The target was an antibiotic biosynthesis monooxygenase from Tannerellaceae, possibly one domain of it: MTSCNGNAQPAEQTETKEAPAPKKEKKTIVCRAVVKDGQQAAFTEVAHKLVEATRQEPGNVSYNLYQSPFDSTMFIFYEEYKDEAAFNAHANSEHFKAFSSAIPDMLAEELNIEQF

The starting binder was a 125-residue nanobody: QVQLQESGGGLVQAGGSLRLSCAASGRIFRVFPIGWFRQAPGKEREFVAAITRRNGETKYVDSVKGRFTISRDNSKNTVYLEMNSLKPEDTAVYYCGAIRFFYIGQYTDDDVAYWGQGTQVTVSS

In silico complex, binder last:
């Protein structure tokens, strides 16, 4: 779950006498999914496989899926990667490709993907 | 029955304009970002532009920025590519595609779940 509009964050503006080298910055992704009513179990099954495989990536810091207690069709993935390169490796992984191929018929609307 | 259909291609002089349309089924239009790709003779198909449904966020390949505008009309389930200041190097078959996810990096054919049939754009000098 990482087909995000991840733009590289601008380097944080600090005033220094030496131009510092650009730093690798942790990449945080919040992906909100709304599934079709009746598809929650199927979605969760496929998503569980993605979560387990993503946590094995060397660049993944955390990868968690949450479901709303008030609307069971609503899910959030909260994802943290060491840097943008780690996020790009996830986006190109076999487990992400498998997930992205499986879920479109389960979704009620386009995923909402935010990068921080 | 779940299809993407391009229209609006044709022959135009350099400096001219064309508008391409991509009519999508309601399900495709609702679930997928829609993008345009093009394939010039003897070259690989390349990404041109894409737009999301949720907030209308757009991406463009650098070579078309400032000349091409992608937009969507939700009432017609249609995505448009307005192409201005056309150059001979824009000559290609243009394809619309339903993109699996809107993310960073370069889009390739592997990122597209459904393709249209393509429409020819020819820019003469």
């Amino acid at each position: 779950m990482t087909s995000c509009n991840g733009n590289a964050q601008p380097a944080e503006q600090t005033e220094t006498k030496e131009a510092p080298a650009p730093k690798k910055e942790k990449k945080t992704i919040v992906c909100r999914a709304v599934v079709k009513d009746g598809q929650q179990a199927a979605f969760t099954e496929v998503a569980h496989k993605l979560v387990e495989a993503t946590r094995q990536e060397p660049g993944n810091v955390s990868y968690n899926l949450y479901q709303s207690p008030f609307d069971s069709t609503m899910f959030i993935f909260y994802e943290e990667y060491k840097d943008e390169a780690a996020f790009n490796a996830h986006a190109n992984s076999e487990h992400f490709k498998a997930f992205s191929s499986a879920i479109p018929d389960m979704l009620a609307e386009e995923l909402n993907i935010e990068q921080f | 029955q779940v299809q993407l259909q391009e229209s609006g291609g044709g022959l135009v002089q350099a400096g001219g304009s064309l508008r391409l349309s991509c009519a999508a089924s309601g399900r495709i239009f609702r679930v997928f970002p829609i993008g345009w790709f093009r394939q010039a003779p003897g070259k690989e198909r390349e990404f041109v532009a894409a737009i999301t449904r949720r907030n209308g966020e757009t991406k463009y390949v650098d070579s078309v920025k400032g000349r091409f505008t992608i937009s969507r009309d939700n009432s017609k389930n249609t995505v448009y590519l307005e192409m201005n200041s056309l150059k001979p190097e824009d000559t290609a078959v243009y394809y619309c595609g339903a993109i699996r996810f809107f993310y960073i990096g370069q889009y390739t054919d592997d990122d597209v779940a459904y393709w249209g049939q393509g429409t020819q754009v020819t820019v003469s000098s």

The site combined helix, strand and loop. In CDR1, binder Arg27 formed a salt bridge with target Asp105, and Arg30 hydrogen-bonded to the backbone of target Ala108 and Glu110. CDR2 met target Glu110 and Asn112, while CDR3 lay against the helix bearing Phe96 and Ser100. Numbering is sequential along each chain, with no antibody scheme. All structures and binding effects were computed rather than measured.

## Variant 1

Binder glutamate 57 was changed to isoleucine and tyrosine 103 to arginine. Neither had a steady target contact. Predicted affinity stood below that of the parent sequence, here the starting design. No reliable binding arrangement emerged, so contacts could not explain the loss.

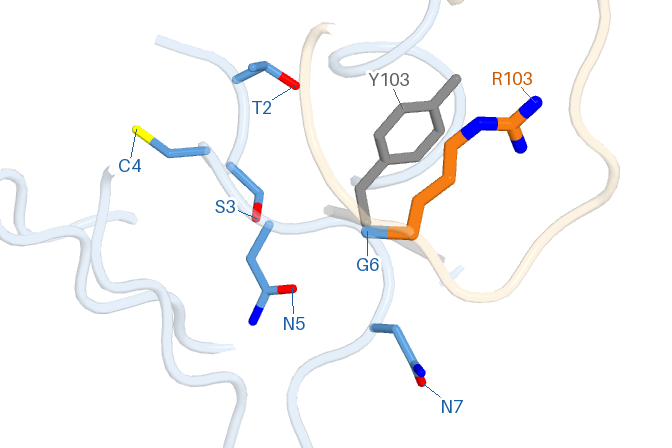
Tyrosine 103 to arginine near target Thr2 through Asn7, with the old side chain gray, the new one orange and the target blue. In every panel, a dashed line is a polar contact in that particular model; a bond that most other predictions lack is treated as absent in the text.

## Variant 2

Binder phenylalanine 32 became tyrosine, phenylalanine 101 isoleucine, and isoleucine 104 arginine. Phe32 had rested on target Pro104, and Phe101 on target Phe96, Ser100, Ile103 and Leu111; Ile104 had only grazed target Glu84 and Gln115.

Our calculations indicated that the changes favored complex formation, and this became the parent sequence. Tyr32 kept the proline contact, Ile101 exchanged target Ile103 for Phe99, and Arg104 packed on target Ala91 and hydrogen-bonded to Asn92. Binder Tyr103 now met target Phe87, Ala91 and Phe96, although Arg30 lost its bond to target Ala108. CDR3 probably fitted better, but no single change could be credited.

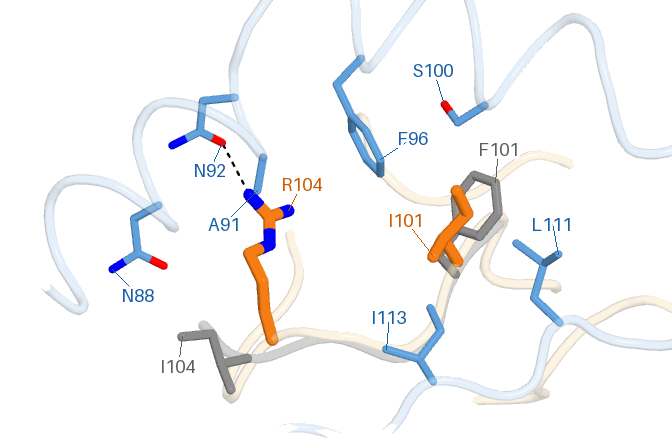
Phenylalanine 101 to isoleucine and isoleucine 104 to arginine, with target Ala91, Asn92, Phe96 and Leu111.

## Variant 3

Binder tyrosine 32 became asparagine, glutamate 57 arginine, and arginine 104 tyrosine. Tyr32 had contacted target Pro104, Glu57 had brushed Ile113, and Arg104 had engaged Ala91 and Asn92. Modelled binding was far weaker than for the parent sequence, and the nanobody could not be placed reliably. Losing the ring at 32 or arginine's hydrogen bond may have contributed.

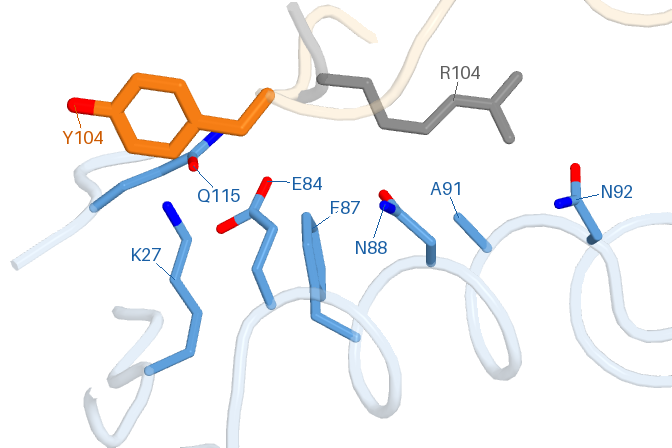
Arginine 104 to tyrosine, laid onto the parent's pose, near target Phe87, Ala91 and Asn92.

## Variant 4

Binder isoleucine 101, nestled among target Phe96, Phe99, Ser100 and Leu111, was changed to alanine. Predicted affinity fell far below that of the parent sequence, with no dependable model of the complex. Alanine's lone methyl group presumably left this largely hydrophobic pocket unfilled.

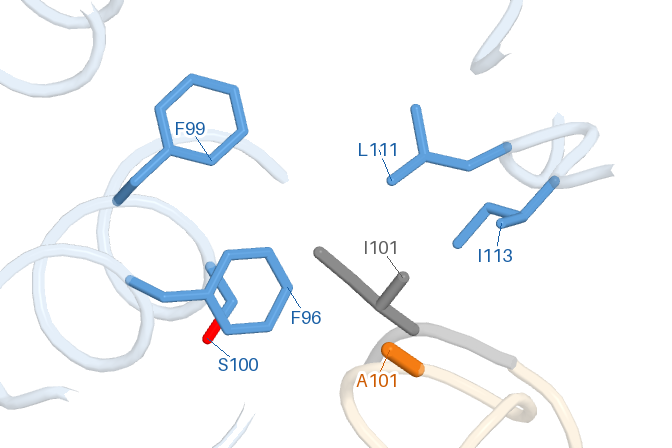
Isoleucine 101 to alanine beside target Phe96, Phe99 and Leu111.

## Variant 5

Binder glycine 105 became proline and tyrosine 107 phenylalanine. Neither had touched the target consistently. The calculations indicated that the pair favored complex formation, and both were carried forward.

The new residues also lacked steady contacts, and binder Arg104 stopped packing on target Ala91, so contacts did not explain the gain. Proline restricts the backbone and may have stiffened CDR3 in a useful shape, but it was never tested alone.

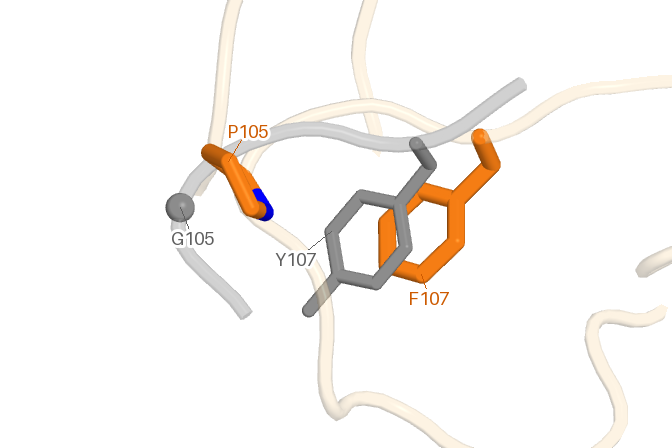
Glycine 105 to proline and tyrosine 107 to phenylalanine, with no target residue close enough to draw.

## Variant 6

Binder valine 31 became arginine and arginine 100 histidine. They had packed on target Leu107 and Ser100, respectively. This variant was predicted to bind far more weakly than the parent sequence, and its placement was uncertain. A long, charged side chain may have suited valine's nonpolar contact poorly, though histidine could equally have been responsible.

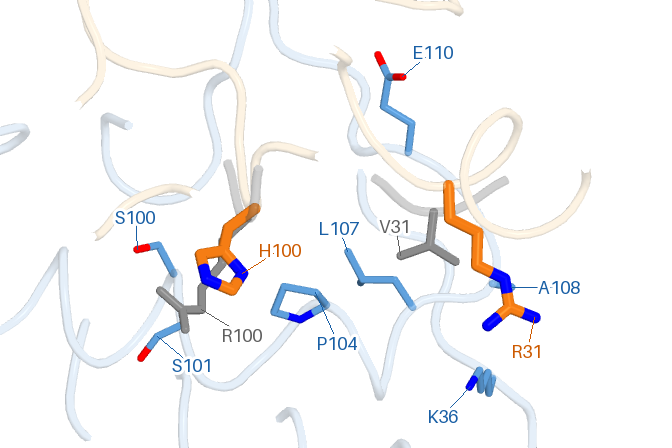
Valine 31 to arginine and arginine 100 to histidine, near target Ser100, Pro104 and Leu107.

## Variant 7

Binder isoleucine 101, in the pocket of target Phe96, Phe99, Ser100 and Leu111, was changed back to phenylalanine. Computed affinity stood below that of the parent sequence.

The ring kept those contacts and added target Ile103 and Ile113. However, binder Tyr103 lost its hydrogen bond to target Glu79 and its packing on Ile113, and binder Arg54 lost a salt bridge with target Glu109. The bulkier residue apparently fitted at its neighbors' expense.

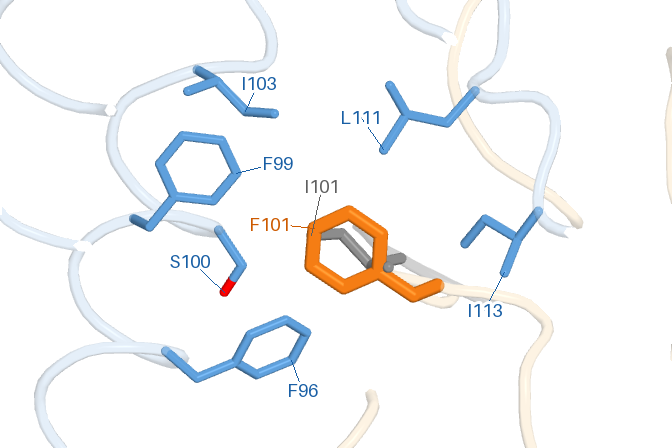
Isoleucine 101 to phenylalanine among target Phe96, Phe99, Ile103, Leu111 and Ile113.

## Variant 8

Binder arginine 54 became glycine and phenylalanine 102 valine. Arg54 had paired with target Glu109 and packed on Asn112, while Phe102 had skimmed Ile113. Our calculations indicated that the changes strongly disfavored complex formation, yielding no trustworthy arrangement. Glycine removed a side chain and valine an aromatic ring; either might have mattered.

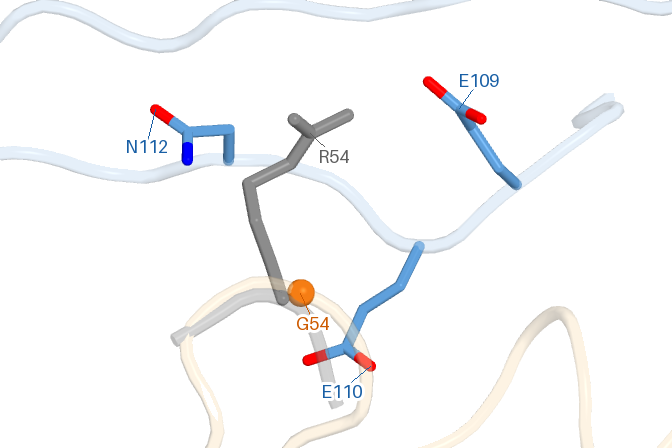
Arginine 54 to glycine near target Glu109, Glu110 and Asn112.

## Variant 9

Binder tyrosine 32 became serine, arginine 54 glycine, and tyrosine 114 methionine. Tyr32 had lain on target Pro104 and Arg54 against Glu109 and Asn112; Tyr114 had no steady contact. Modelled binding was much weaker than for the parent sequence.

Ser32 and Gly54 only grazed target Glu110, and Met114 made no steady contact. Binder Ile101 gained target Ile113, but hydrogen bonds from binder Arg30, Tyr103 and Arg104 to target Glu110, Glu79 and Ala91, respectively, disappeared. Shrinking two contact residues together probably loosened the wider interface.

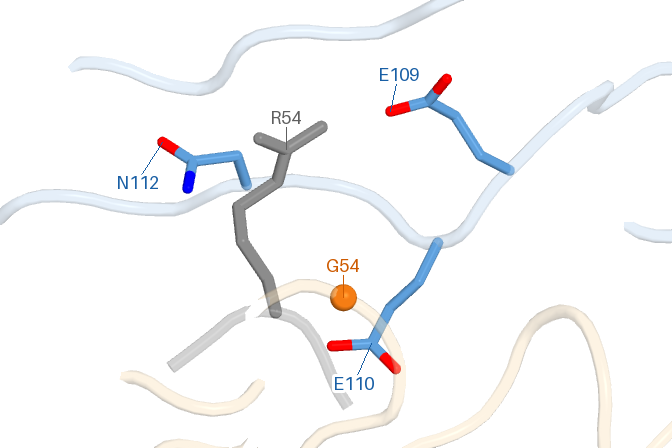
Arginine 54 to glycine beside target Glu109, Glu110 and Asn112.

## Variant 10

Binder proline 33 and arginine 53 were each changed to leucine. Pro33 had packed on target Glu110, and Arg53 had hydrogen-bonded to that glutamate through its backbone. Predicted affinity stood far below that of the parent sequence, and no convincing complex emerged. Leucine retains the backbone bonding groups, so altered loop shape or lost positive charge near the glutamate were plausible causes.

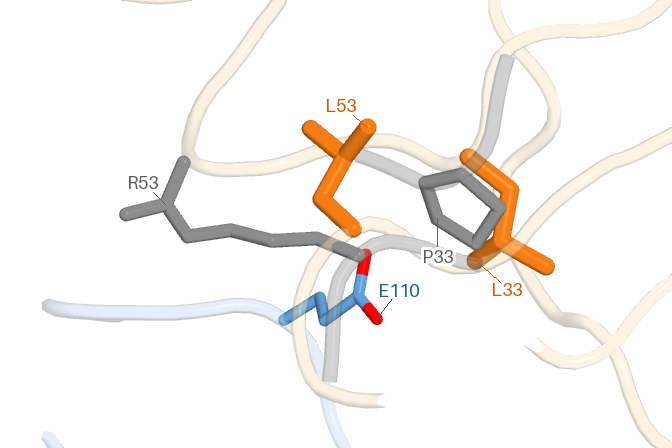
Proline 33 and arginine 53 to leucine, beside target Glu110.

## Variant 11

Binder arginine 54, which had formed a salt bridge with target Glu109 and packed on Asn112, was changed to serine. The calculations indicated that this favored complex formation, giving a new parent sequence.

Ser54 kept the Asn112 contact and hydrogen-bonded to target Glu110 through both backbone and side chain. Binder Arg104 also regained its packing on target Ala91. Short-range bonds from a small hydroxyl-bearing residue seemed to outweigh a flexible salt bridge. Glycine would have offered no such hydroxyl.

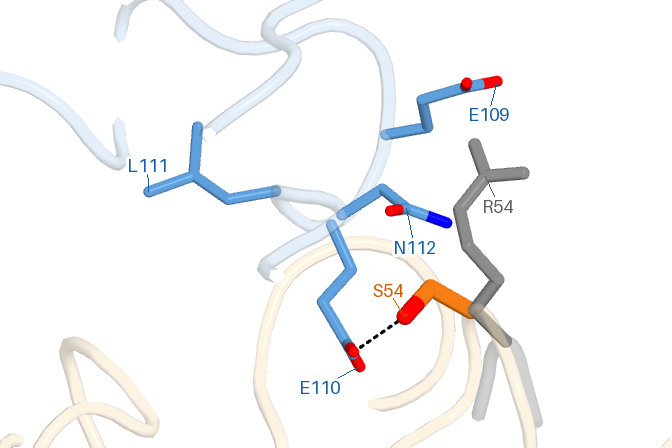
Arginine 54 to serine alongside target Glu109 through Asn112.

## Variant 12

Binder proline 33 became arginine, arginine 53 lysine, and tyrosine 103 methionine. The first two had contacted target Glu110. Tyr103 had packed on target Ile29, Phe87, His90, Phe96 and Ile113, hydrogen-bonding to Glu79 and, through its backbone, Gln115.

This variant was predicted to bind far more weakly than the parent sequence and had no reliable placement. Methionine lacks tyrosine's ring and hydroxyl, a likely cost, although the other changes could have contributed.

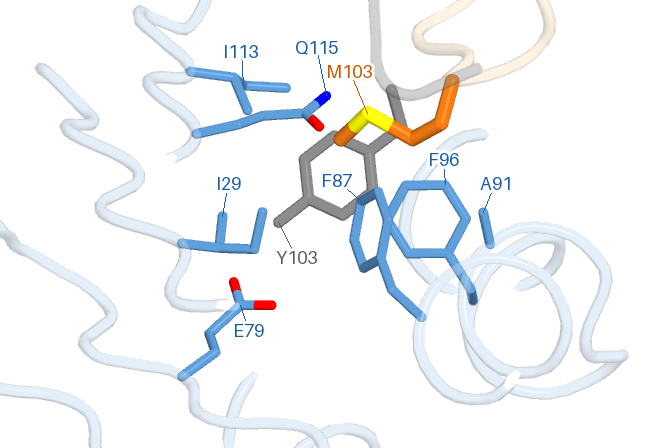
Tyrosine 103 to methionine among target Ile29, Glu79, Phe87 and Phe96.

## Variant 13

Binder isoleucine 101 became tyrosine and arginine 104 asparagine. Ile101 had occupied its pocket by target Phe96 and Leu111, and Arg104 had engaged target Ala91 and Asn92. Computed affinity dropped far below that of the parent sequence.

The nanobody shifted. Tyr101 lay against target Phe87, Ala91, Phe96 and Ile113, while Asn104 had no steady contact. Binder Tyr103 lost target Ile29 and Glu79, and Ser54 lost its backbone bond to target Glu110. The larger, more polar Tyr101 may have displaced Tyr103, though its effect was not isolated.

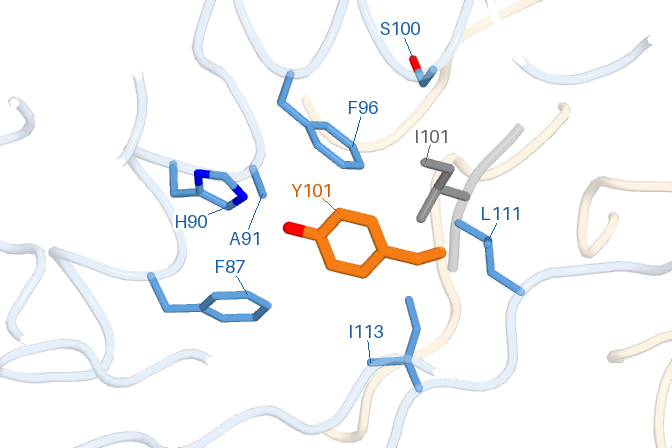
Isoleucine 101 to tyrosine near target Phe87, Ala91, Phe96 and Ile113.

## Variant 14

Binder phenylalanine 102, only lightly in contact with target Ile113 and Gln115, was changed to isoleucine. Our calculations indicated that this strongly disfavored complex formation, leaving no credible arrangement. Such slight contacts did not explain the loss. The ring may have supported CDR3's shape, which would also fit the valine result in variant 8.

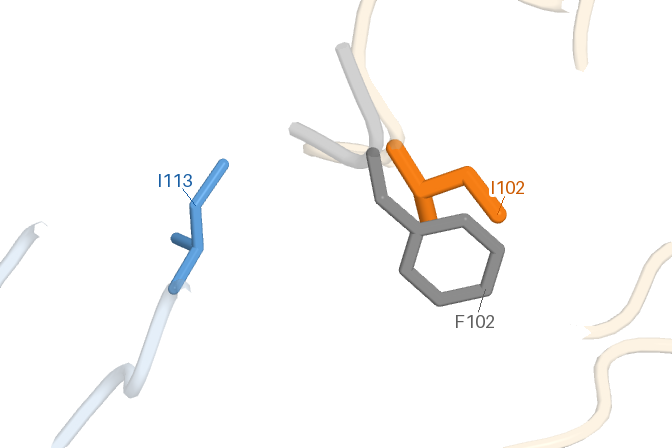
Phenylalanine 102 to isoleucine beside target Ile113.

## Variant 15

Binder tyrosine 32, resting on target Pro104, was changed to isoleucine. Predicted binding was far weaker than for the parent sequence.

Ile32 still touched the proline, and binder Val31, Arg100 and Asp110 gained contacts with target Glu109, Ser101 and Lys97, respectively. Yet binder Arg27, Arg30 and Val31 lost their respective interactions with target Asp105, Glu110 and Pro104. A flat ring at 32 probably positioned CDR1, consistent with the asparagine and serine variants.

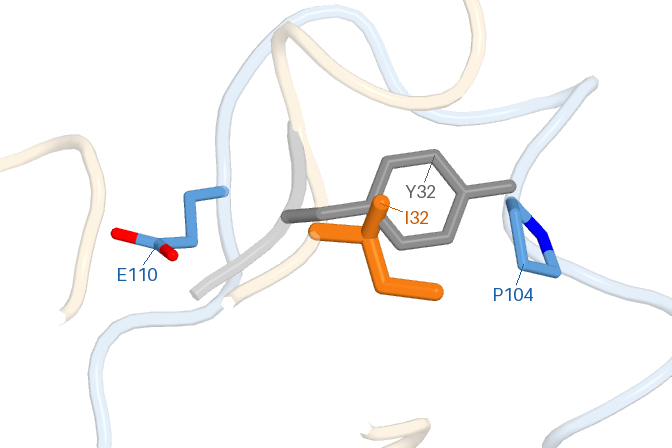
Tyrosine 32 to isoleucine near target Pro104 and Glu110.

## The resulting design

Variant 11 was best overall, with predicted binding far stronger than at the start and a moderately confident interface. It carried Tyr32, Ser54, Ile101, Arg104, Pro105 and Phe107: QVQLQESGGGLVQAGGSLRLSCAASGRIFRVYPIGWFRQAPGKEREFVAAITRSNGETKYVDSVKGRFTISRDNSKNTVYLEMNSLKPEDTAVYYCGAIRIFYRPQFTDDDVAYWGQGTQVTVSS

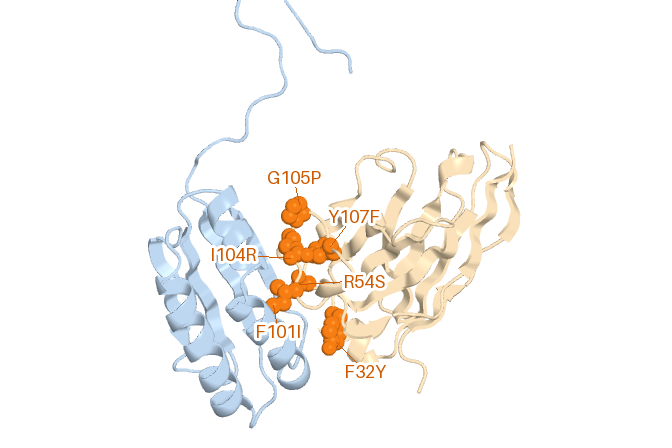
The final complex, with the target pale blue, the binder pale orange and the changed side chains as orange spheres.

The predictions favored a medium-sized hydrophobic residue at binder position 101, facing target Phe96, Phe99 and Leu111: isoleucine surpassed phenylalanine, and alanine fared much worse. Beside it, Tyr103 combined broad packing with a hydrogen bond to target Glu79, and Arg104 reached target Asn92. Target Glu110 was a hub for binder Arg30, Pro33, Arg53 and Ser54, with serine preferred to arginine at 54. CDR1 did best with an aromatic residue at 32 against target Pro104, supported by Val31 and the salt bridge from Arg27 to target Asp105. Pro105 and Phe107 helped as a pair without steady target contacts.

The calculations argued against shrinking or enlarging residue 101 and against removing the rings at 32 and 102. Replacing Val31, Pro33, Arg53, Arg100, Tyr103 or Arg104, or putting glycine at 54, also accompanied predicted losses, but only in combination, so those cautions were less certain.